# Interface mutations in an antibody Fv against a bacterial DUF5678 domain-containing protein

The target was a bacterial DUF5678 domain-containing protein.

Target sequence: MKTFAIETIKRNFPNQWLLIEVAETKDGAPSKGVVLKTSNRREEIVEEIGRNKGKKLYFFFSGITVPPHTAFAL

Starting Fv: VH: EVQLVESGGGLVQPGGSLRLSCAASGYTFSYYGIHWVRQAPGKGLEWVGYNPDPPSGYNYNEKFKGRFTISSDKSKNTAYLQMNSLRAEDTAVYYCSRYDSRTQLAYWGQGTLVTVSS VL: DIQMTQSPSSLSASVGDRVTITCRASQAIFVLLAWYQQKPGKAPKLLIYSATFRATGVPSRFSGSGSGTDFTLTISSLQPEDFATYYCQENFSGGYTFGQGTKVEIK

Modelled complex:
Amino acid sequence: MKTFAIETIKRNFPNQWLLIEVAETKDGAPSKGVVLKTSNRREEIVEEIGRNKGKKLYFFFSGITVPPHTAFAL
Amino acid sequence: EVQLVESGGGLVQPGGSLRLSCAASGYTFSYYGIHWVRQAPGKGLEWVGYNPDPPSGYNYNEKFKGRFTISSDKSKNTAYLQMNSLRAEDTAVYYCSRYDSRTQLAYWGQGTLVTVSS
Amino acid sequence: DIQMTQSPSSLSASVGDRVTITCRASQAIFVLLAWYQQKPGKAPKLLIYSATFRATGVPSRFSGSGSGTDFTLTISSLQPEDFATYYCQENFSGGYTFGQGTKVEIK
Repeated sequence: MKTFAIETIKRNFPNQWLLIEVAETKDGAPSKGVVLKTSNRREEIVEEIGRNKGKKLYFFFSGITVPPHTAFAL
Repeated sequence: EVQLVESGGGLVQPGGSLRLSCAASGYTFSYYGIHWVRQAPGKGLEWVGYNPDPPSGYNYNEKFKGRFTISSDKSKNTAYLQMNSLRAEDTAVYYCSRYDSRTQLAYWGQGTLVTVSS
Repeated sequence: DIQMTQSPSSLSASVGDRVTITCRASQAIFVLLAWYQQKPGKAPKLLIYSATFRATGVPSRFSGSGSGTDFTLTISSLQPEDFATYYCQENFSGGYTFGQGTKVEIK
């Protein structure tokens, strides 16, 4: 799997929840990674986190604003 | 540089109402949500609520449901916390913070004090 | 709601000491945890997000670890400016719950 800059990943998957395995850090922050999963449903990503235990994971929403409360019902 | 400045705190009697403001600058206001966090004197941090993009919905600590309302005015780059039916236990410093799902609450104002007392 | 429990509630340490603070979630939150530092009369400052990543400008002596329910903030060599209260916060639920805080005092 090819690694990409986090900002490149964010731009290529607009308005998606992103799960990334971090391959490189810069000053302790994520700089490059591999996309493991994207979804418009946060709960699908949370399920995928459970399948990737032990990996250095980074999980965020790529859109401008975080979707309302229903994304946190777990 | 990102700046957040809270205002509108002060002394209010129990049962009263107060509206706090969070004036934002140094970024595109509509791109980020604003969280409100409070801290009673000598106590820990307590999350109050979040409204990522008005009027996008409801995202409040259940403790404050029905009494506190978060809103914003994009033309003024300002978020608001409307507090009603205030009680003595609502006495706290109230902070606003810019939310980003990537880095969480990285930017904070310096807070505004609300005192609820007779 | 998720409860976040920090240990210890307070500790005394000397400059140069290695300090560890723990945070336990009442249910799995995976890596969705942040750590904040707060000095008296000041707003909180983000130190760590997503359990292990440092916020911009945070010294490398601060590190975070853990996943699931058990998390640790470590200060590898305590400095005079590190005497503060530290809070964890879950970012998993819509509750955004803070721990009760850990006060680090100079011995």

All structures and binding outcomes described here were computed predictions, not measurements.

## The light-chain loops and the neighbouring CDR-H3

Round 1 changed D to S at position H:53 and L to H at position L:32 (H: and L: mark the heavy and light chains, target residues have no prefix, and each chain is numbered sequentially). Predicted affinity fell sharply against the starting design, which remained the reference, meaning the best design so far. L:L32 had rested against target F59, while H:D53 had only grazed T65. The variant could not be placed reliably on the target. A polar histidine may suit F59 less well than leucine does, although the two mutations were not separated.

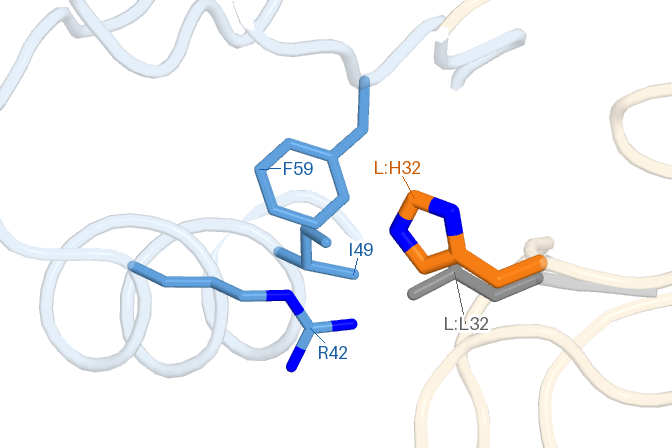
L to H at position L:32, overlaid on the earlier pose near target R42, I49 and F59, with the old side chain gray, the new one orange and target residues blue. Here and below, any dashes link polar atoms that lie close in one sampled model; the text follows the consensus of the predictions, so the two can differ.

Round 2 combined Y to T at position H:58 with S to Q at position H:101, and the variant ranked worse. H:S101 had lain against target F60 and hydrogen-bonded to the F61 backbone, whereas glutamine made only glancing contacts. The binder shifted, H:R102 lost its salt bridge to E7, and H:58 lost a faint contact with target H69. The longer glutamine may have fitted poorly so close to the target strand.

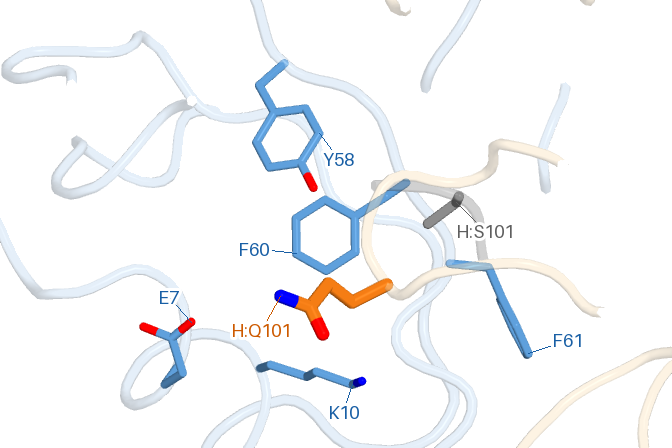
S to Q at position H:101, with the old binder overlaid on the new pose near target E7, K10, Y58, F60 and F61.

In round 3, F to V at position L:30 and V to G at position L:31 gave what was expected to be a much weaker binder. L:F30 had covered V46 and I49 on the target helix, and L:V31 had brushed L57. No dependable binding mode emerged. Shrinking both neighbours at once plausibly removed too much nonpolar surface from CDR-L1.

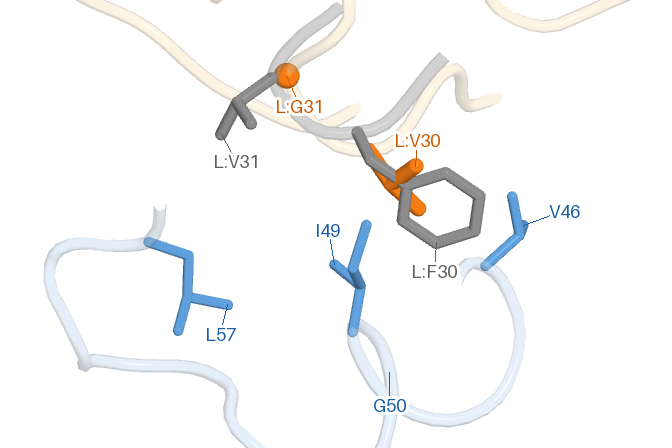
F to V at position L:30 and V to G at position L:31, beside target V46, I49, G50 and L57.

Round 4 introduced F to N at position L:53 and F to Y at position L:92. The design ranked far worse, and its placement was uncertain. L:F53 had sat among target V22, T25, A29, P30, K56 and Y58, while L:F92 had contacted V46 and bonded to R42 through its backbone. A small, polar asparagine was probably a poor substitute for the ring in that largely nonpolar pocket.

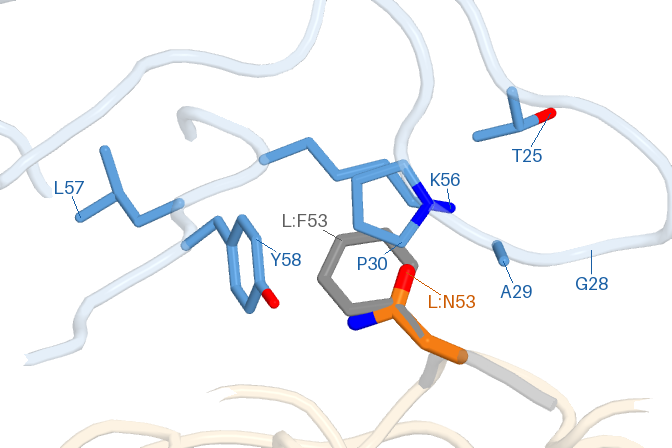
F to N at position L:53, overlaid on the earlier pose among target T25, A29, P30, K56 and Y58.

Round 5 made three mutations: Y to F at position H:99, F to M at position L:30 and G to E at position L:94. Predicted affinity fell. The H:99 ring moved from target V66 to T65, and L:F92 lost V46 but gained a backbone hydrogen bond to target H69. Methionine kept the helix contacts and reached F59, while glutamate met H69. The losses at V66 and V46 may have outweighed these additions.

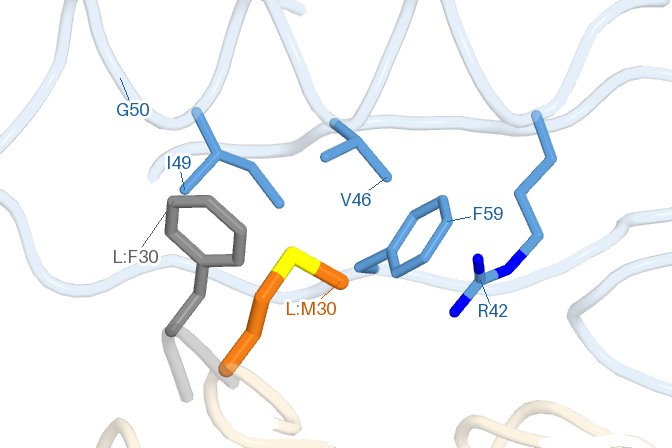
F to M at position L:30, shown with target V46, I49 and F59.

Round 6 tested S to G at position H:56, F to S at position L:30 and F to Y at position L:92. A weaker binder was expected. Serine retained only a trace of contact with target I49, and L:Y92 stayed on V46 without the backbone bond to R42. In the altered pose, H:56 no longer grazed P68, and H:R102 lost its hold on E7 and F60. Nothing evident compensated for these losses.

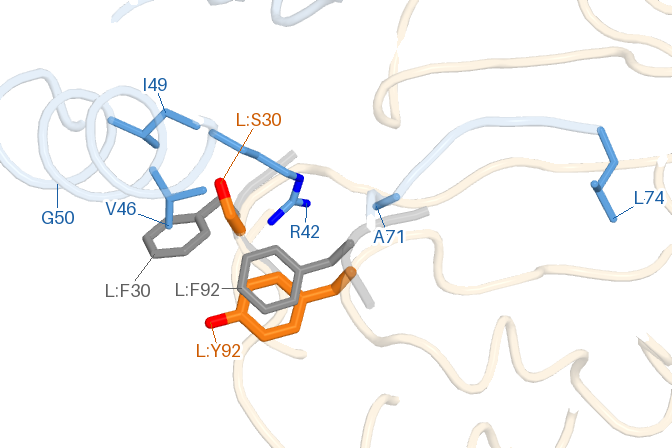
F to Y at position L:92 and F to S at position L:30, near target R42, V46 and I49.

Round 7 paired F to G at position L:30 with F to Y at position L:92. Predicted affinity rose, and both mutations were carried into the new reference. Glycine scarcely reached target I49, but the binder resettled with L:V31 against L57 and L:L32 against I49. L:Y92 kept both the V46 contact and the backbone bond to R42, although the salt bridge from H:R102 to E7 was lost. Removing the L:30 side chain may have let its neighbours approach the target. Round 6 differed at both L:30 and H:56, so glycine alone could not be credited.

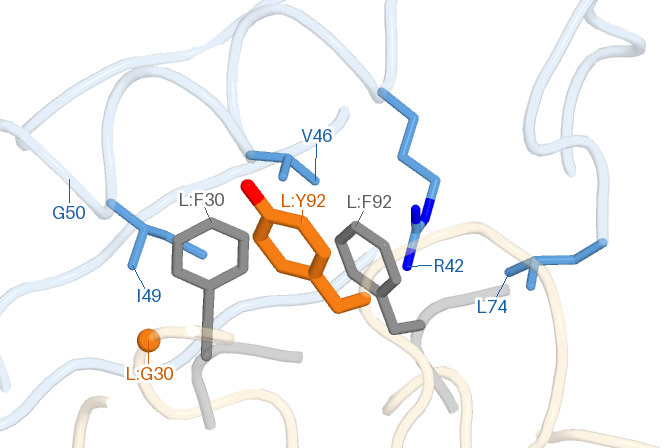
F to Y at position L:92 and F to G at position L:30, near target R42, V46, I49 and G50.

## The heavy-chain loops and the target strand from L57 to F61

Round 8 changed S to G at position H:101 and G to S at position L:94, and ranked far worse than the new reference. H:S101 had by now been only lightly touching target F60 and F61. Glycine kept a faint contact with F61, L:S94 brushed F72, and the binder moved. These small contact changes did not explain so large a drop.

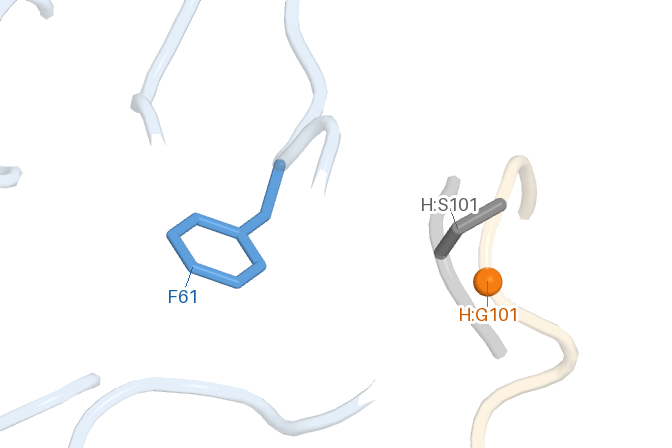
S to G at position H:101, next to target F61.

With F to D at position L:53 and G to S at position L:94, round 9 saw predicted affinity fall steeply. L:G94 had made no consistent contact, but L:F53 had filled the pocket around target P30 and Y58. The variant had no trustworthy pose. Burying a carboxylate is costly, and the result agreed with round 4 in suggesting that this pocket disfavours small polar residues.

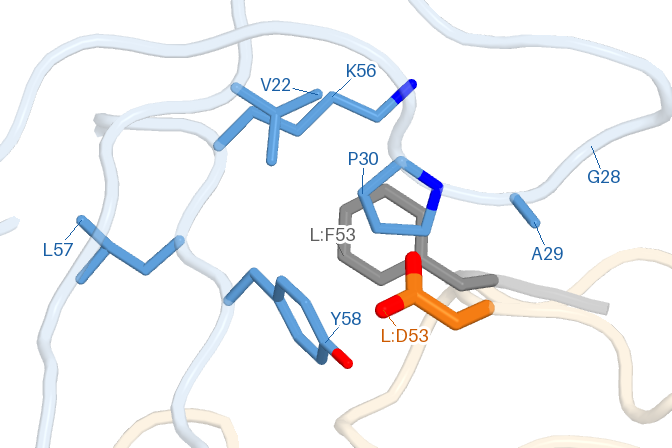
F to D at position L:53, overlaid on the earlier pose among target V22, A29, P30, K56, L57 and Y58.

Round 10 brought Y to T at position H:99 and S to P at position L:93. The result was expected to be a far weaker binder. Tyrosine had leaned on target V66, whereas threonine merely skimmed L74. Proline gained contacts with R42 and V46, but the adjacent L:Y92 lost its backbone bond to R42 as the pose changed. Either the missing ring or a distorted CDR-L3 backbone could have been responsible.

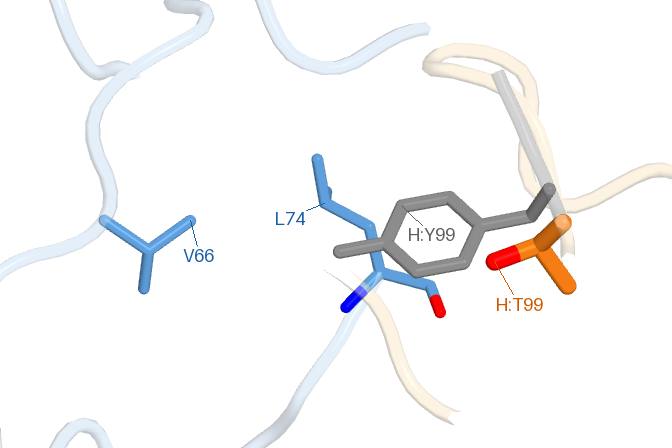
Y to T at position H:99, shown with target V66 and L74.

In round 11, Y to W at position H:31 and G to Y at position L:94 left predicted affinity essentially unchanged, and the reference was retained. Tryptophan lay on target I64 as tyrosine had, L:Y94 reached target H69, and H:R102 regained its salt bridge to E7. The larger rings appeared to be tolerated, but the extra contacts brought no net benefit.

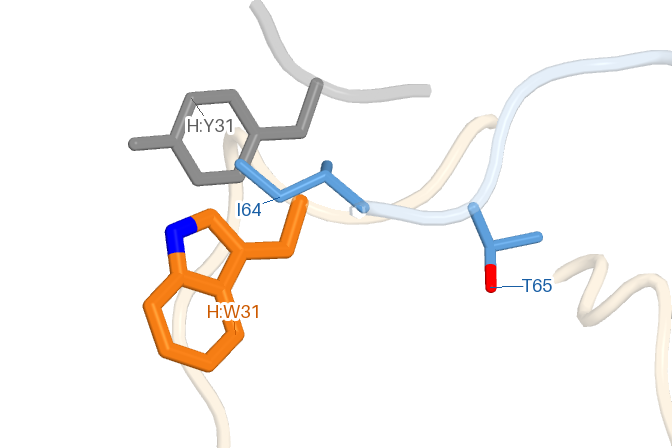
Y to W at position H:31, beside target I64 and T65.

Round 12 combined H to K at position H:35 with S to M at position H:101. This variant ranked far worse. Methionine pressed against target F61 in a displaced pose, and neither residue at H:35 engaged the target consistently. Bulk at H:101 may have pushed the binder aside, or lysine may have disturbed the Fv internally; the contacts did not settle which.

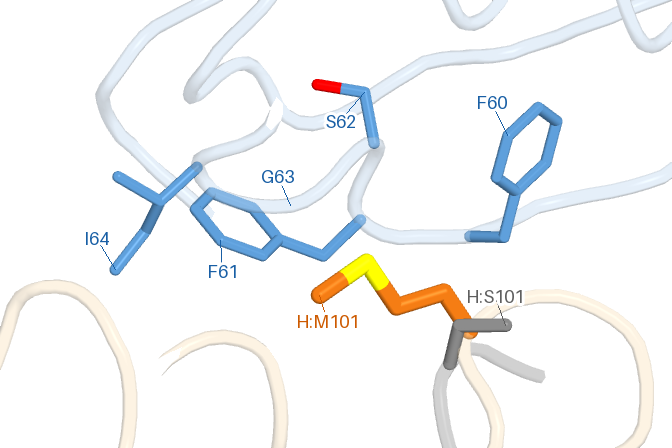
S to M at position H:101, along target F60, F61, S62, G63 and I64.

The mutations of round 13 were Y to G at position H:50, S to P at position H:101 and R to N at position L:54. Predicted affinity fell heavily. The pose changed, with proline contacting target F61 and forming a main-chain hydrogen bond to it. L:N54 preserved the interactions with G28 but lacked arginine's bond to the D27 backbone. H:Y50 had not steadily contacted the target, so any cost of removing it was presumably indirect, perhaps through lost support for nearby loops.

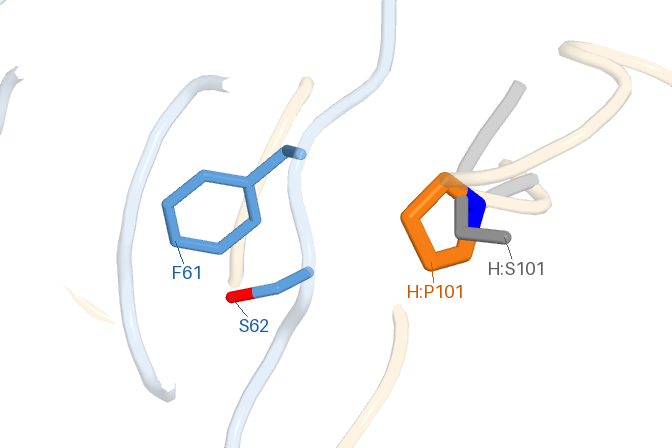
S to P at position H:101, next to target F61 and S62.

Round 14 changed R to G at position H:102, V to I at position L:31 and S to N at position L:93. The design was expected to be a stronger binder and became the reference, with all three mutations retained. H:R102 had only skimmed target Y58 and F60, and glycine likewise made little contact. Isoleucine spanned I49 as well as L57, and the L:N93 backbone bonded to target H69. As the binder repositioned, H:Y32 met V66, H:P52 met P68, and H:T103 hydrogen-bonded to R42. Shedding a long, underused side chain may have let the heavy chain seat more closely, though no mutation was tested alone.

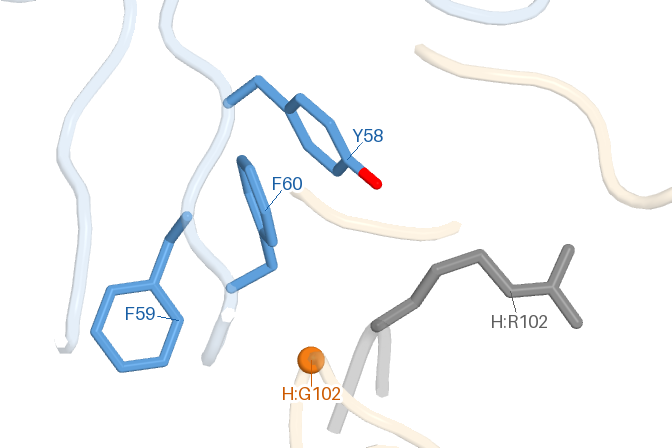
R to G at position H:102, beside target Y58, F59 and F60.

## The W17 and R42 patch and the CDR-L2 site

Round 15 introduced Y to T at position H:58, T to K at position H:103 and G to S at position L:94, and ranked far worse than the updated reference. Lysine stayed against target W17 but lost threonine's hydrogen bond to R42, whose positive charge may have repelled it. The main-chain bond between H:58 and F72 also disappeared. In the shifted complex, H:Y32 let go of I64 and V66, and H:P52 left P68.

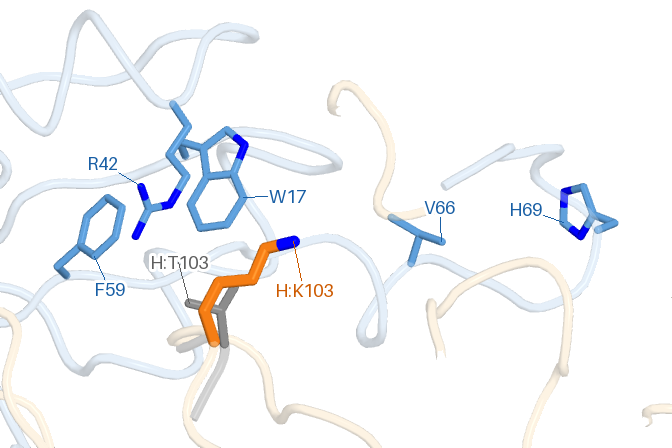
T to K at position H:103, among target W17, R42, F59, V66 and H69.

After D to S at position H:100 and R to S at position L:54 in round 16, predicted affinity fell markedly. L:S54 held target G28 but, like asparagine earlier, made no bond to the D27 backbone. H:D100 had only brushed V66, yet the binder moved, H:Y31 lost T65, and H:Y32 lost I64 and V66. The aspartate may have helped shape CDR-H3, but its effect could not be separated from that of the arginine.

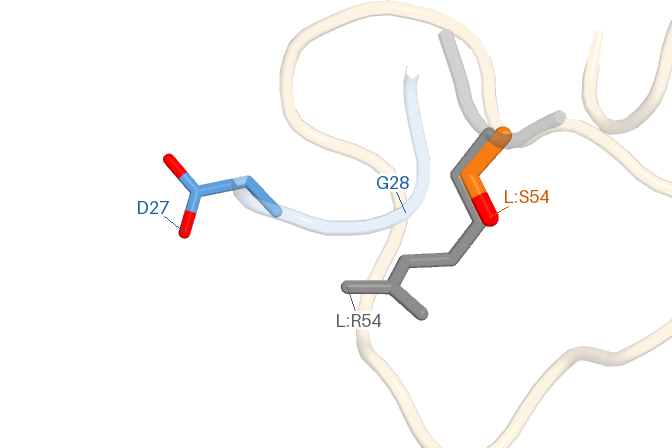
R to S at position L:54, beside target D27 and G28.

Round 17 combined G to E at position H:57, F to Y at position L:53 and G to Y at position L:94. A much weaker binder was expected, and the reference stood. L:Y53 hydrogen-bonded to the target L57 backbone but gave up contact with V22, T25 and K56. Neither H:E57 nor L:Y94 found a lasting partner, and in the new pose L:I31 and L:R54 no longer nestled against I49 and G28, respectively. Accommodating the hydroxyl may have drawn the ring out of position.

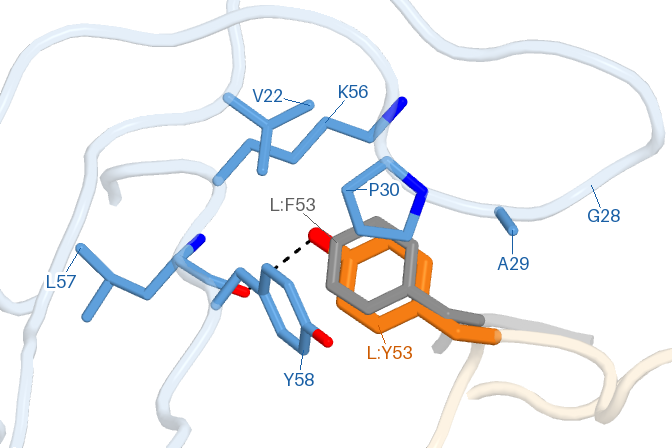
F to Y at position L:53, among target V22, A29, P30, K56, L57 and Y58.

## The whole interface

The best design overall was that of round 14, which ranked far better than the start. It carried R to G at position H:102, F to G at position L:30, V to I at position L:31, F to Y at position L:92 and S to N at position L:93.

Final Fv: VH: EVQLVESGGGLVQPGGSLRLSCAASGYTFSYYGIHWVRQAPGKGLEWVGYNPDPPSGYNYNEKFKGRFTISSDKSKNTAYLQMNSLRAEDTAVYYCSRYDSGTQLAYWGQGTLVTVSS VL: DIQMTQSPSSLSASVGDRVTITCRASQAIGILLAWYQQKPGKAPKLLIYSATFRATGVPSRFSGSGSGTDFTLTISSLQPEDFATYYCQENYNGGYTFGQGTKVEIK

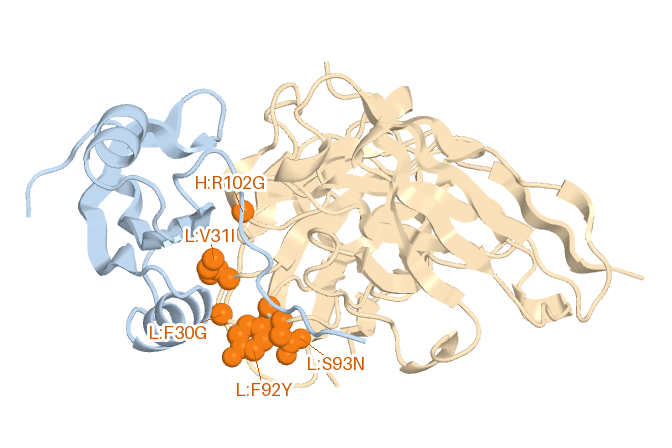
The whole final complex, with the target pale blue, the binder pale orange and the side chains that differ from the start as orange spheres.

Because mutations always came in groups, preferences at single positions remained inferences. On the light chain, the predictions favored phenylalanine at L:53, beside L:Y49, in the pocket around target P30 and Y58, with arginine at L:54 to reach the D27 backbone. They favored aliphatic residues at L:31 and L:32 against V46, I49, L57 and F59, accompanied by glycine at L:30. In CDR-L3, they favored an aromatic residue at L:92 on V46 and a backbone able to hydrogen-bond to target R42 and H69.

On the heavy chain, the predictions favored aromatic residues at H:31, H:32 and H:99 along target I64 to V66, with the H:Y58 backbone paired to F72. CDR-H3 fared best with compact residues: serine at H:101 against the F61 backbone, glycine at H:102, and a neutral hydrogen-bonding threonine at H:103 near W17 and R42.

The changes to avoid, on these predictions, were polar groups at L:32 or L:53, shorter residues at L:31, L:54 or H:99, replacement of H:S101, proline at L:93 and positive charge near target R42. Added contacts alone did not ensure a rise in predicted affinity, and both rises came when a bulky residue gave way to glycine while other residues settled against the target.